Client: The target is a DUF2513 domain-containing protein from Gemella, possibly just one domain of it: MKLNFDLIRELLLECESKSNDSKLSQSEIDVFIRNNDYSLEEVAYHIQRLLEAGFVKGKVEILNGLIVIYRISCITWDGHHFLDTIRSEKVWDTAKKVSKELGIRSLSAFFQIATTTASQMITNYL

The starting nanobody, numbered sequentially along its chain, is: DVQLQASGGGSVQAGGSLRLSCVASQNIADLYHLGWYRQVPGSQRERVALIRDGEVTPAGSVEGRFTISRDNAKNSIYLQMNNLKPEDSAVYYCRALRGYIYWGQGTQVTVSS

Co-folded model of the target and the binder:
């Protein structure tokens, strides 16, 4: 399954929009799936990528081929830094374009591209 | 910050039509995510129709009766609601994603039998 960067950003924004704890329960993730026309398999895959990158805390558990637990308990310090870097639509669009052209498939490499993009835009304002 | 102002709600008989409008305080041409949602008391907000990166995704529950559109020159999105049913009665919200998630104030739609 390919990494969908739009889904990553949508999940983080959804977490951030929840009160002060940035938590998405299993039932809230089910609503997110329905409202955005994703599959559970797709969303669980992306939560696992966020966990591996250290951008969120939470859990995905698969028993007998079934996804039985899926939740995000918070956005981490690194996750907040990632979200803030990609919050600009200009940074976001540029990072997605460069990542597609270079065949980038990991969040850490995407974050490096986004960080470079943001730095170049800041230099242009100065 | 994006400010969203929703309007066009009201009371209508079943089978009637309404057109909702949502005016954004900023240019919407670059927005990734624009949509209409609805909520009845005691329930979570549900998608009615969504424009995501140019692709329209209506909810199955509206069964093709509602059409989302946008007019970038007026910084507006619209929801044309046809063949309204009593179960469409709800508060309707517009939503935009521009670095954050923004919600408009709701507009009430009431459909009487």
């Amino acid at each position: 399954m390919k990494l969908n960067f739009d889904l990553i950003r949508e999940l983080l924004l959804e977490c951030e929009s929840k009160s002060n704890d940035s938590k998405l329960s299993q039932s809230e993730i089910d609503v997110f799936i329905r409202n955005n026309d994703y599959s559970l398999e797709e969303v669980a895959y992306h939560i696992q990528r966020l966990l591996e990158a250290g951008f969120v805390k939470g859990k995905v558990e698969i028993l007998n081929g079934l996804i039985v637990i899926y939740r995000i308990s918070c956005i981490t310090w690194d996750g907040h830094h990632f979200l803030d870097t990609i919050r600009s639509e200009k940074v976001w669009d540029t990072a997605k374009k460069v990542s597609k052209e270079l065949g980038i498939r990991s969040l850490s490499a995407f974050f490096q591209i986004a960080t470079t993009t943001a730095s170049q835009m800041i230099t242009n304002y100065l | 910050d994006v400010q969203l102002q929703a309007s066009g709600g009201g009371s209508v008989q079943a089978g009637g039509s309404l057109r909702l409008s949502c005016v954004a305080s900023q240019n919407i041409a670059d927005l990734y995510h624009l949509g209409w949602y609805r909520q009845v008391p005691g329930s979570q907000r549900e998608r009615v129709a969504l424009i995501r990166d140019g692709e329209v995704t209506p909810a199955g529950s509206v069964e093709g009766r509602f059409t989302i559109s946008r007019d970038n020159a007026k910084n507006s999105i619209y929801l044309q609601m046809n063949n309204l049913k009593p179960e469409d009665s709800a508060v309707y919200y517009c939503r935009a994603l521009r670095g954050y998630i923004y919600w408009g104030q709701g507009t009430q739609v009431t459909v009487s039998s």

All structures and binding effects here are computed rather than measured.

The first mutant is G99W, in the binder's CDR3, where the glycine backbone hydrogen-bonds to target R87. Is it a better binder than the starting design?

Consultant: No, it's predicted to be poorer, and it has no reliable binding pose. Tryptophan may be too bulky for a spot where the backbone comes so close to the target.

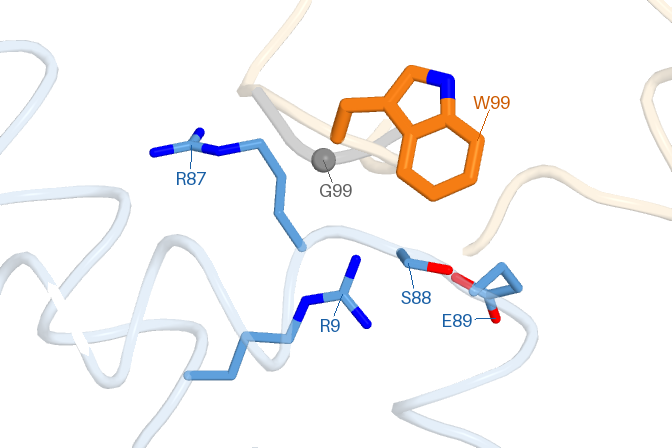
G99W is shown with target R9, R87, S88 and E89; in close-ups the old side chain is gray, the new one orange and the target's residues blue. Only one of the repeated predictions is pictured each time, with dashes for its possible hydrogen bonds; the description keeps to bonds found in a majority of the models.

Client: Take G99I, at that same contact with target R87. Is its effect on affinity positive, negative or null?

Consultant: Negative, as predicted, and again the pose is uncertain. Isoleucine branches right beside the backbone, so it could crowd the target or restrict the loop's shape. The starting design remains the current lead.

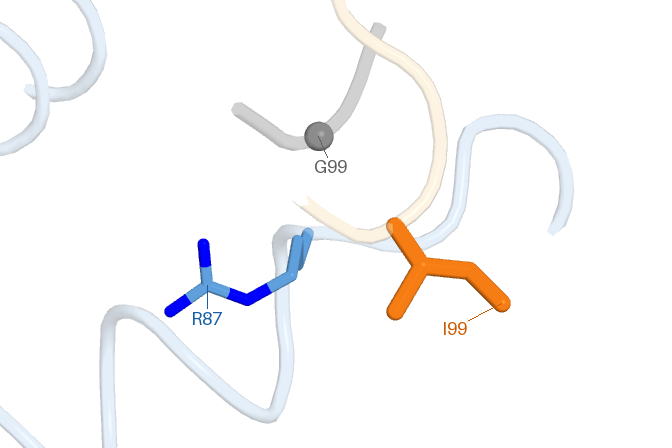
G99I is shown with target R87.

Client: Next, L50F comes with Y100R. L50, in CDR2, only grazes target N35 and N36, while Y100, in CDR3, rests against target E16 and R87. Does the pair push affinity up or down?

Consultant: Down, in the prediction, with no dependable pose. An arginine might be repelled by target R87, or the phenylalanine might not fit, but the two effects can't be separated.

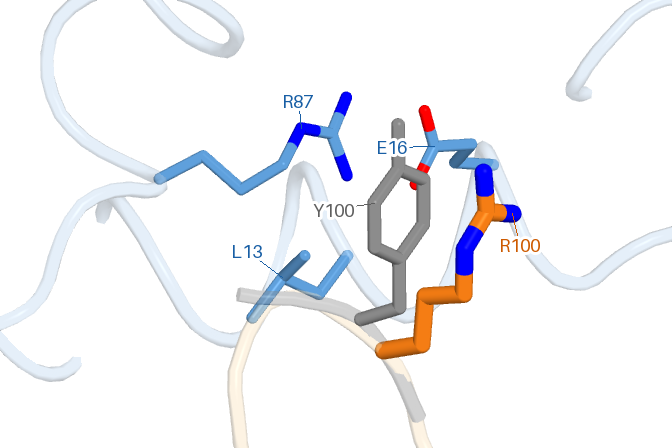
Y100R is shown with target L13, E16 and R87.

Client: In CDR2, T57 lies against D37, in a target loop. Is the T57F mutant a better binder than the current lead?

Consultant: Yes, it's predicted to be far better, and it becomes the current lead. F57 still lies against D37, and its broad ring probably covers more of that loop. Nearby, binder Y37 gains a hydrogen bond to the backbone of target N35, binder R47 packs against target D37, and binder L50 settles against target N36. Binder R52 loses its salt bridge with target E10, but a snugger overall fit seems to outweigh that.

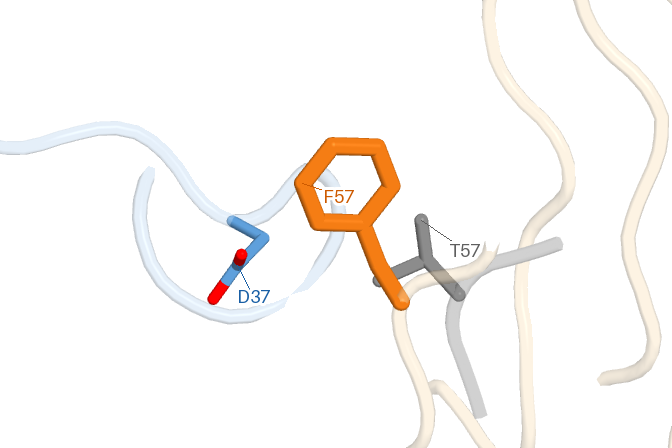
T57F is shown with target D37.

Client: H33, in CDR1, hydrogen-bonds to target N36. What is the effect of H33N on affinity?

Consultant: The predicted effect is positive, so H33N joins T57F in the current lead. N33 gives up the bond to N36 and only brushes target E10. A smaller polar side chain may fit more easily here, though the contacts don't explain the gain.

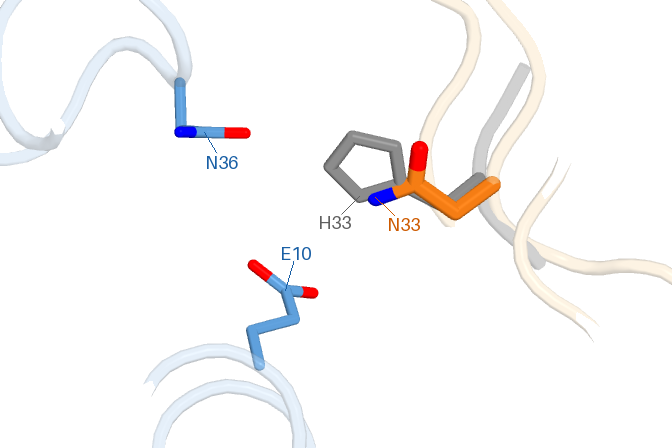
H33N is shown with target E10 and N36.

Client: Now L97Y with R98M, both in CDR3. L97 lightly touches target E10, L13 and E89, and R98 just reaches E89. Does affinity go up or down?

Consultant: Sharply down, by the prediction, and no convincing pose emerges. Tyrosine may be too large at 97, and methionine removes a positive charge near the acidic E89. Either or both could be responsible.

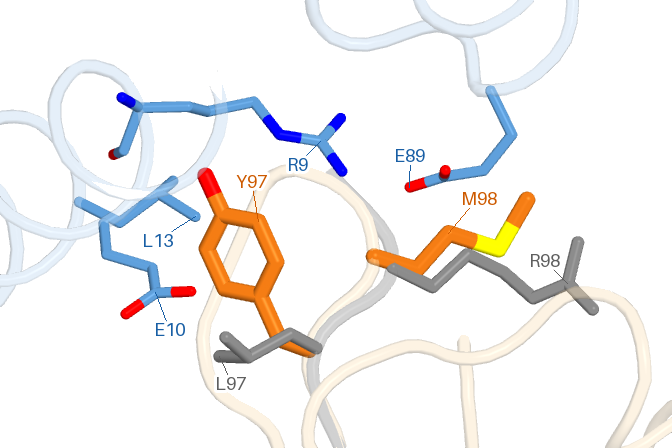
The L97Y, R98M mutant is laid onto the earlier design's pose, with target R9, E10, L13 and E89.

Client: Another mutant combines Y32F and G99P. Y32, in CDR1, packs against target D6 and hydrogen-bonds to E10, and the G99 backbone now bonds to both target R87 and E89. Does this bind better than the current lead?

Consultant: No, it's expected to be much poorer, with no settled pose. Phenylalanine lacks tyrosine's hydroxyl, while proline has no backbone NH and stiffens the loop. Each could break hydrogen bonds, so neither can be singled out.

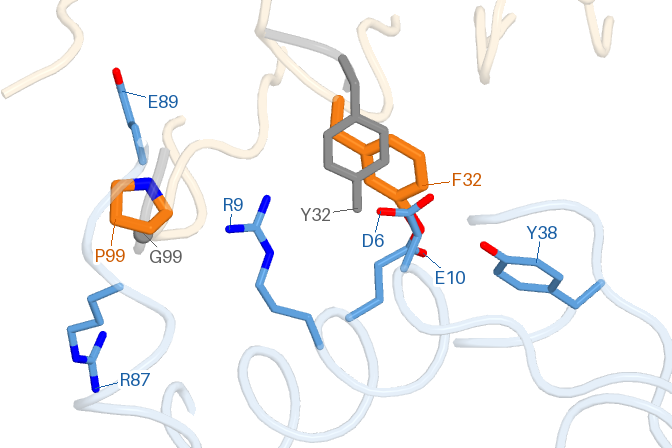
G99P and Y32F are shown with target D6, R9, E10, Y38, R87 and E89.

Client: R52, in CDR2, hydrogen-bonds to the backbone of target N36, and both bonds to and packs against target Y38. Is the effect of R52P positive, negative or null?

Consultant: Strongly negative in the prediction, which finds no trustworthy pose. Proline can offer neither arginine's reach nor its hydrogen-bond donors, and it may also distort CDR2.

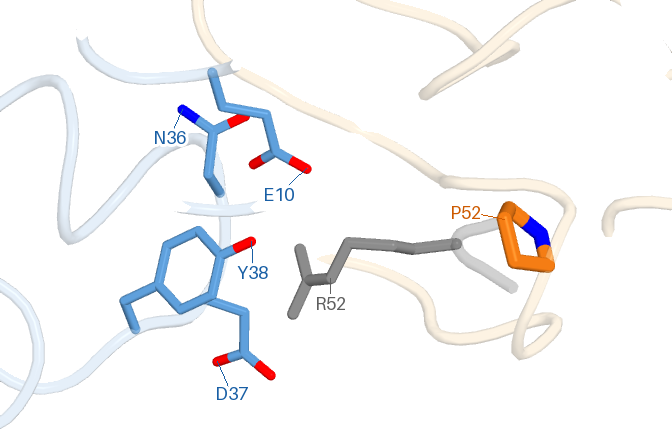
The R52P mutant is laid onto the earlier design's pose, with target E10, N36, D37 and Y38.

Client: G99S replaces the glycine whose backbone bonds to target R87 and E89. Which way does it push affinity?

Consultant: Neither direction, it seems from the prediction, so the current lead keeps glycine. S99 retains the backbone bond to R87 and packs against it. The bond to E89 goes, but binder R98 now packs there. Serine is apparently small enough to fit where tryptophan and isoleucine are not.

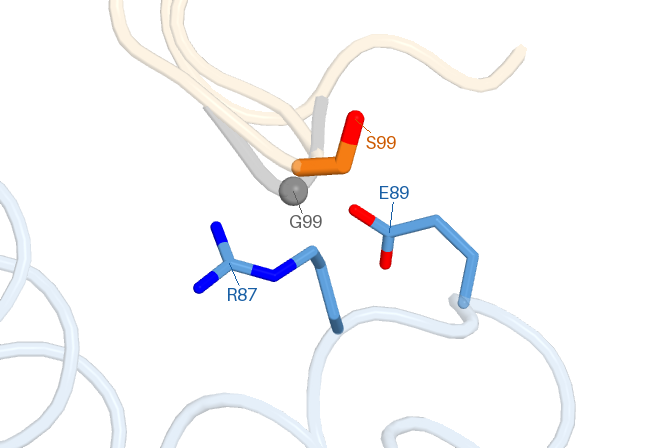
G99S is shown with target R87 and E89.

Client: L97 makes only glancing contact with target E10, L13 and E89. Is the L97S mutant a better binder than the current lead?

Consultant: No, it's predicted to be far poorer, and its pose is unresolved. Despite those light contacts, leucine's nonpolar bulk may fill space or support CDR3 in a way that a small polar serine cannot.

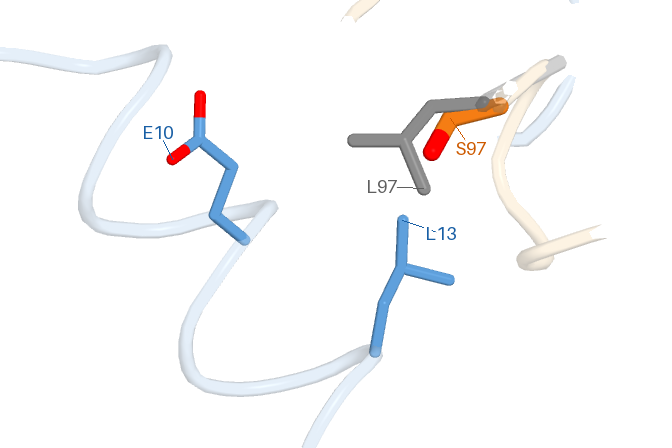
The L97S mutant is laid onto the earlier design's pose, with target E10 and L13.

Client: Consider L97I together with G99S, changing that same lightly touching leucine and the glycine bonded to target R87 and E89. What is the effect on affinity?

Consultant: Positive, as computed, and both mutations enter the current lead. I97 packs against target E10, and S99 bonds to and packs against R87 as it does alone. Binder R98 gains a backbone hydrogen bond to target R9 and packing against E89, while binder R47 loses its bond to the backbone of target N35.

Since G99S alone is about neutral, the gain probably comes from isoleucine, though it may need the serine alongside. It keeps leucine's size and nonpolar character in a shape that seems to fit better.

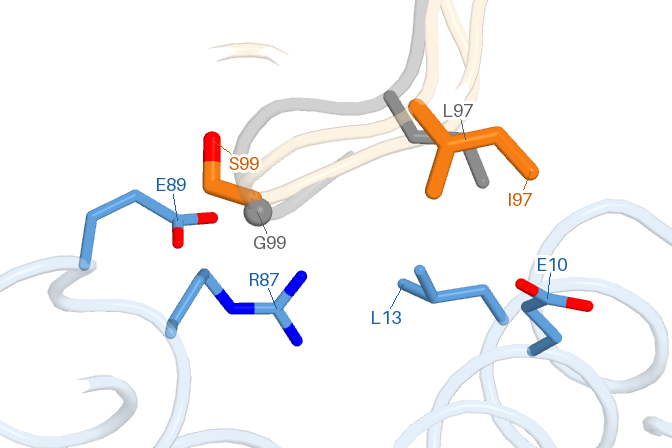
G99S and L97I are shown with target E10, L13, R87 and E89.

Client: R95, in CDR3, hydrogen-bonds to target N36 in the current lead. Does R95N move affinity up or down?

Consultant: Far down, according to the prediction. N95 makes no lasting contact with the target, and the binder adopts a different pose. Asparagine is probably too short to reach N36, and it removes a positive charge facing an acidic surface.

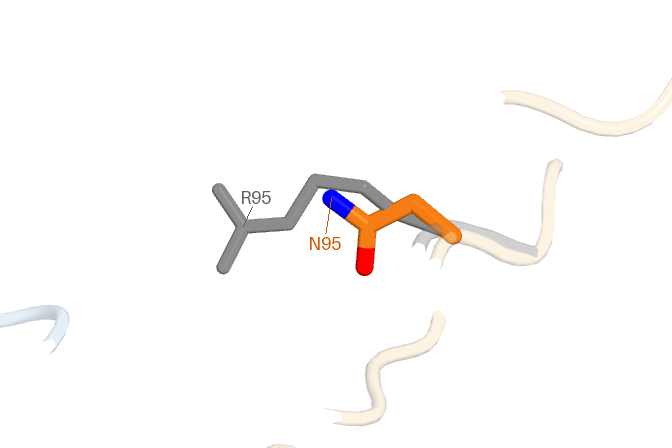
R95N is shown with the old binder laid onto the new pose, and no target residue is close enough to be drawn.

Client: What about N33R with R95P? In the current lead, N33 hydrogen-bonds to target E10, and R95 to target N36. Is this a better binder?

Consultant: No, it's modelled as much poorer, without a credible pose. Losing R95 could be enough, given R95N, and proline may also disturb the base of CDR3. Arginine might crowd position 33, but this pair can't establish that.

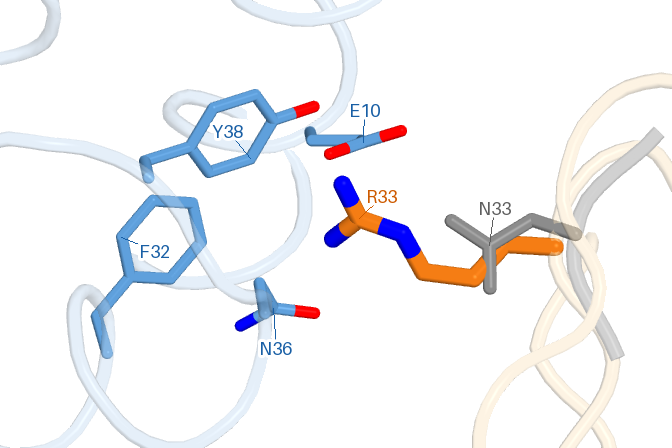
N33R is shown in the mutant laid onto the earlier design's pose, with target E10, F32, N36 and Y38.

Client: Y100 packs against target R87. Is the effect of Y100I positive, negative or null?

Consultant: The prediction is strongly negative. I100 merely skims target L13, E16 and R87. Binder I97 also loses its packing against target E10, and binder R98 its backbone bond to target R9. A flat aromatic ring suits an arginine neighbor, and that contact probably steadies the adjoining stretch of CDR3.

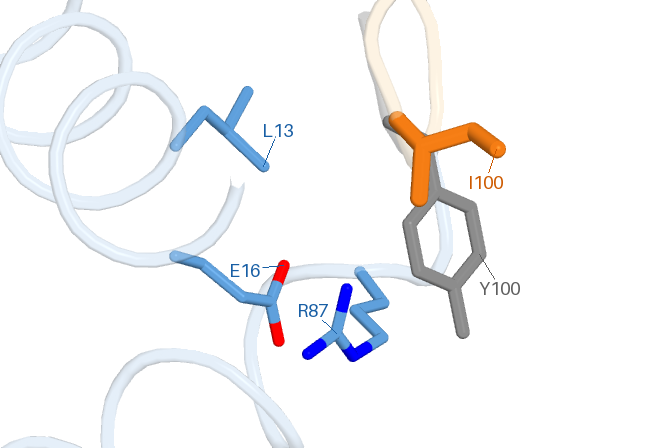
Y100I is shown with target L13, E16 and R87.

Client: D30, in CDR1, has no persistent contact with the target. Does D30S push affinity up or down?

Consultant: Neither, it seems: the predicted binding is about the same, so D30 stays. S30 makes no steady contact either. A close approach between the like charges of binder D53 and target D6 disappears, but with no evident benefit.

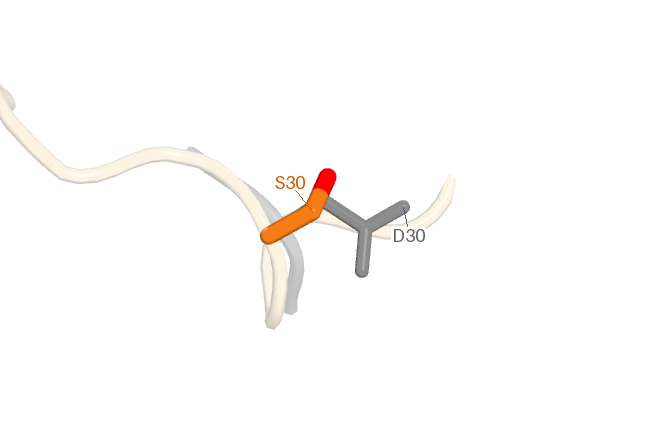
D30S is shown, with no target residue close enough to be drawn.

Client: R52 bonds to the backbone of target N36 and packs against target Y38. Is R52N a better binder than the current lead?

Consultant: No, it's predicted to be far poorer, with no well-defined pose. Asparagine can hydrogen-bond and lacks proline's rigidity, yet it fares badly too. That suggests arginine's length, and perhaps its charge, is what matters here.

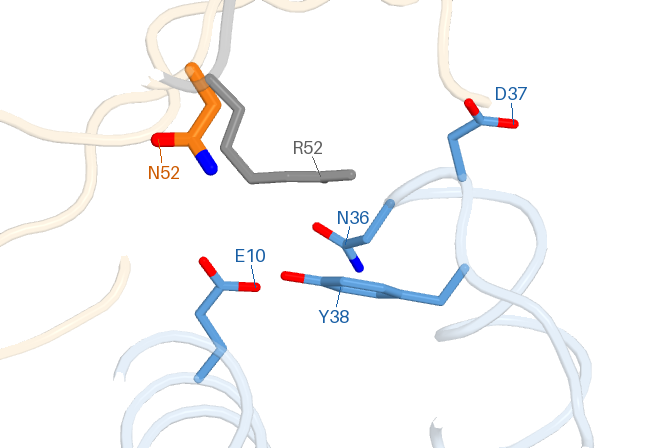
The R52N mutant is laid onto the earlier design's pose, with target E10, N36, D37 and Y38.

Client: Which design is best overall?

Consultant: The one carrying H33N, T57F, L97I and G99S. It is predicted to bind far better than the starting design, and its interface is modelled with confidence: DVQLQASGGGSVQAGGSLRLSCVASQNIADLYNLGWYRQVPGSQRERVALIRDGEVFPAGSVEGRFTISRDNAKNSIYLQMNNLKPEDSAVYYCRAIRSYIYWGQGTQVTVSS

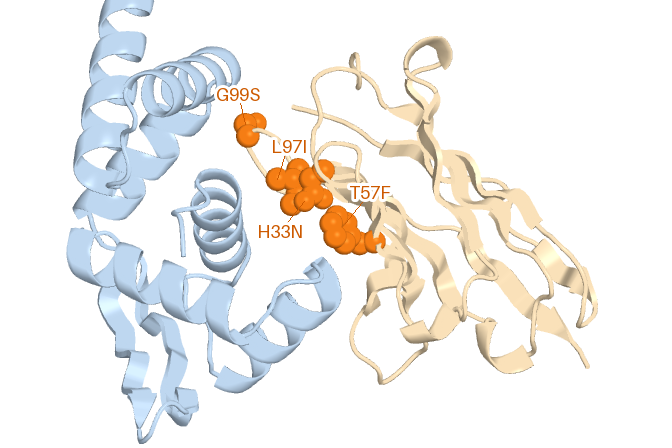
The whole final complex is shown with the target pale blue, the binder pale orange and the side chains that differ from the start as orange spheres.

Client: What does this target want from a binder?

Consultant: Along target R34 to Y38, the predictions favor an aromatic ring at binder position 57, against D37, and long arginines at 52 and 95, bonding to N36. The binder's framework residues Y37, R45 and R47 also hold this stretch, though no mutant tests them.

Around target E10, they favor a compact polar asparagine at binder position 33 and a medium-sized nonpolar side chain at 97, with isoleucine doing best when paired with S99. Binder Y32 also bonds to E10, but is never changed alone. At target R87, they favor tyrosine at binder position 100 and a small residue, glycine or serine, at 99.

They argue against bulk at 99, serine at 97, isoleucine at 100 and shortening either R52 or R95. Every mutant containing a new proline also fares badly, although only R52P tests one alone.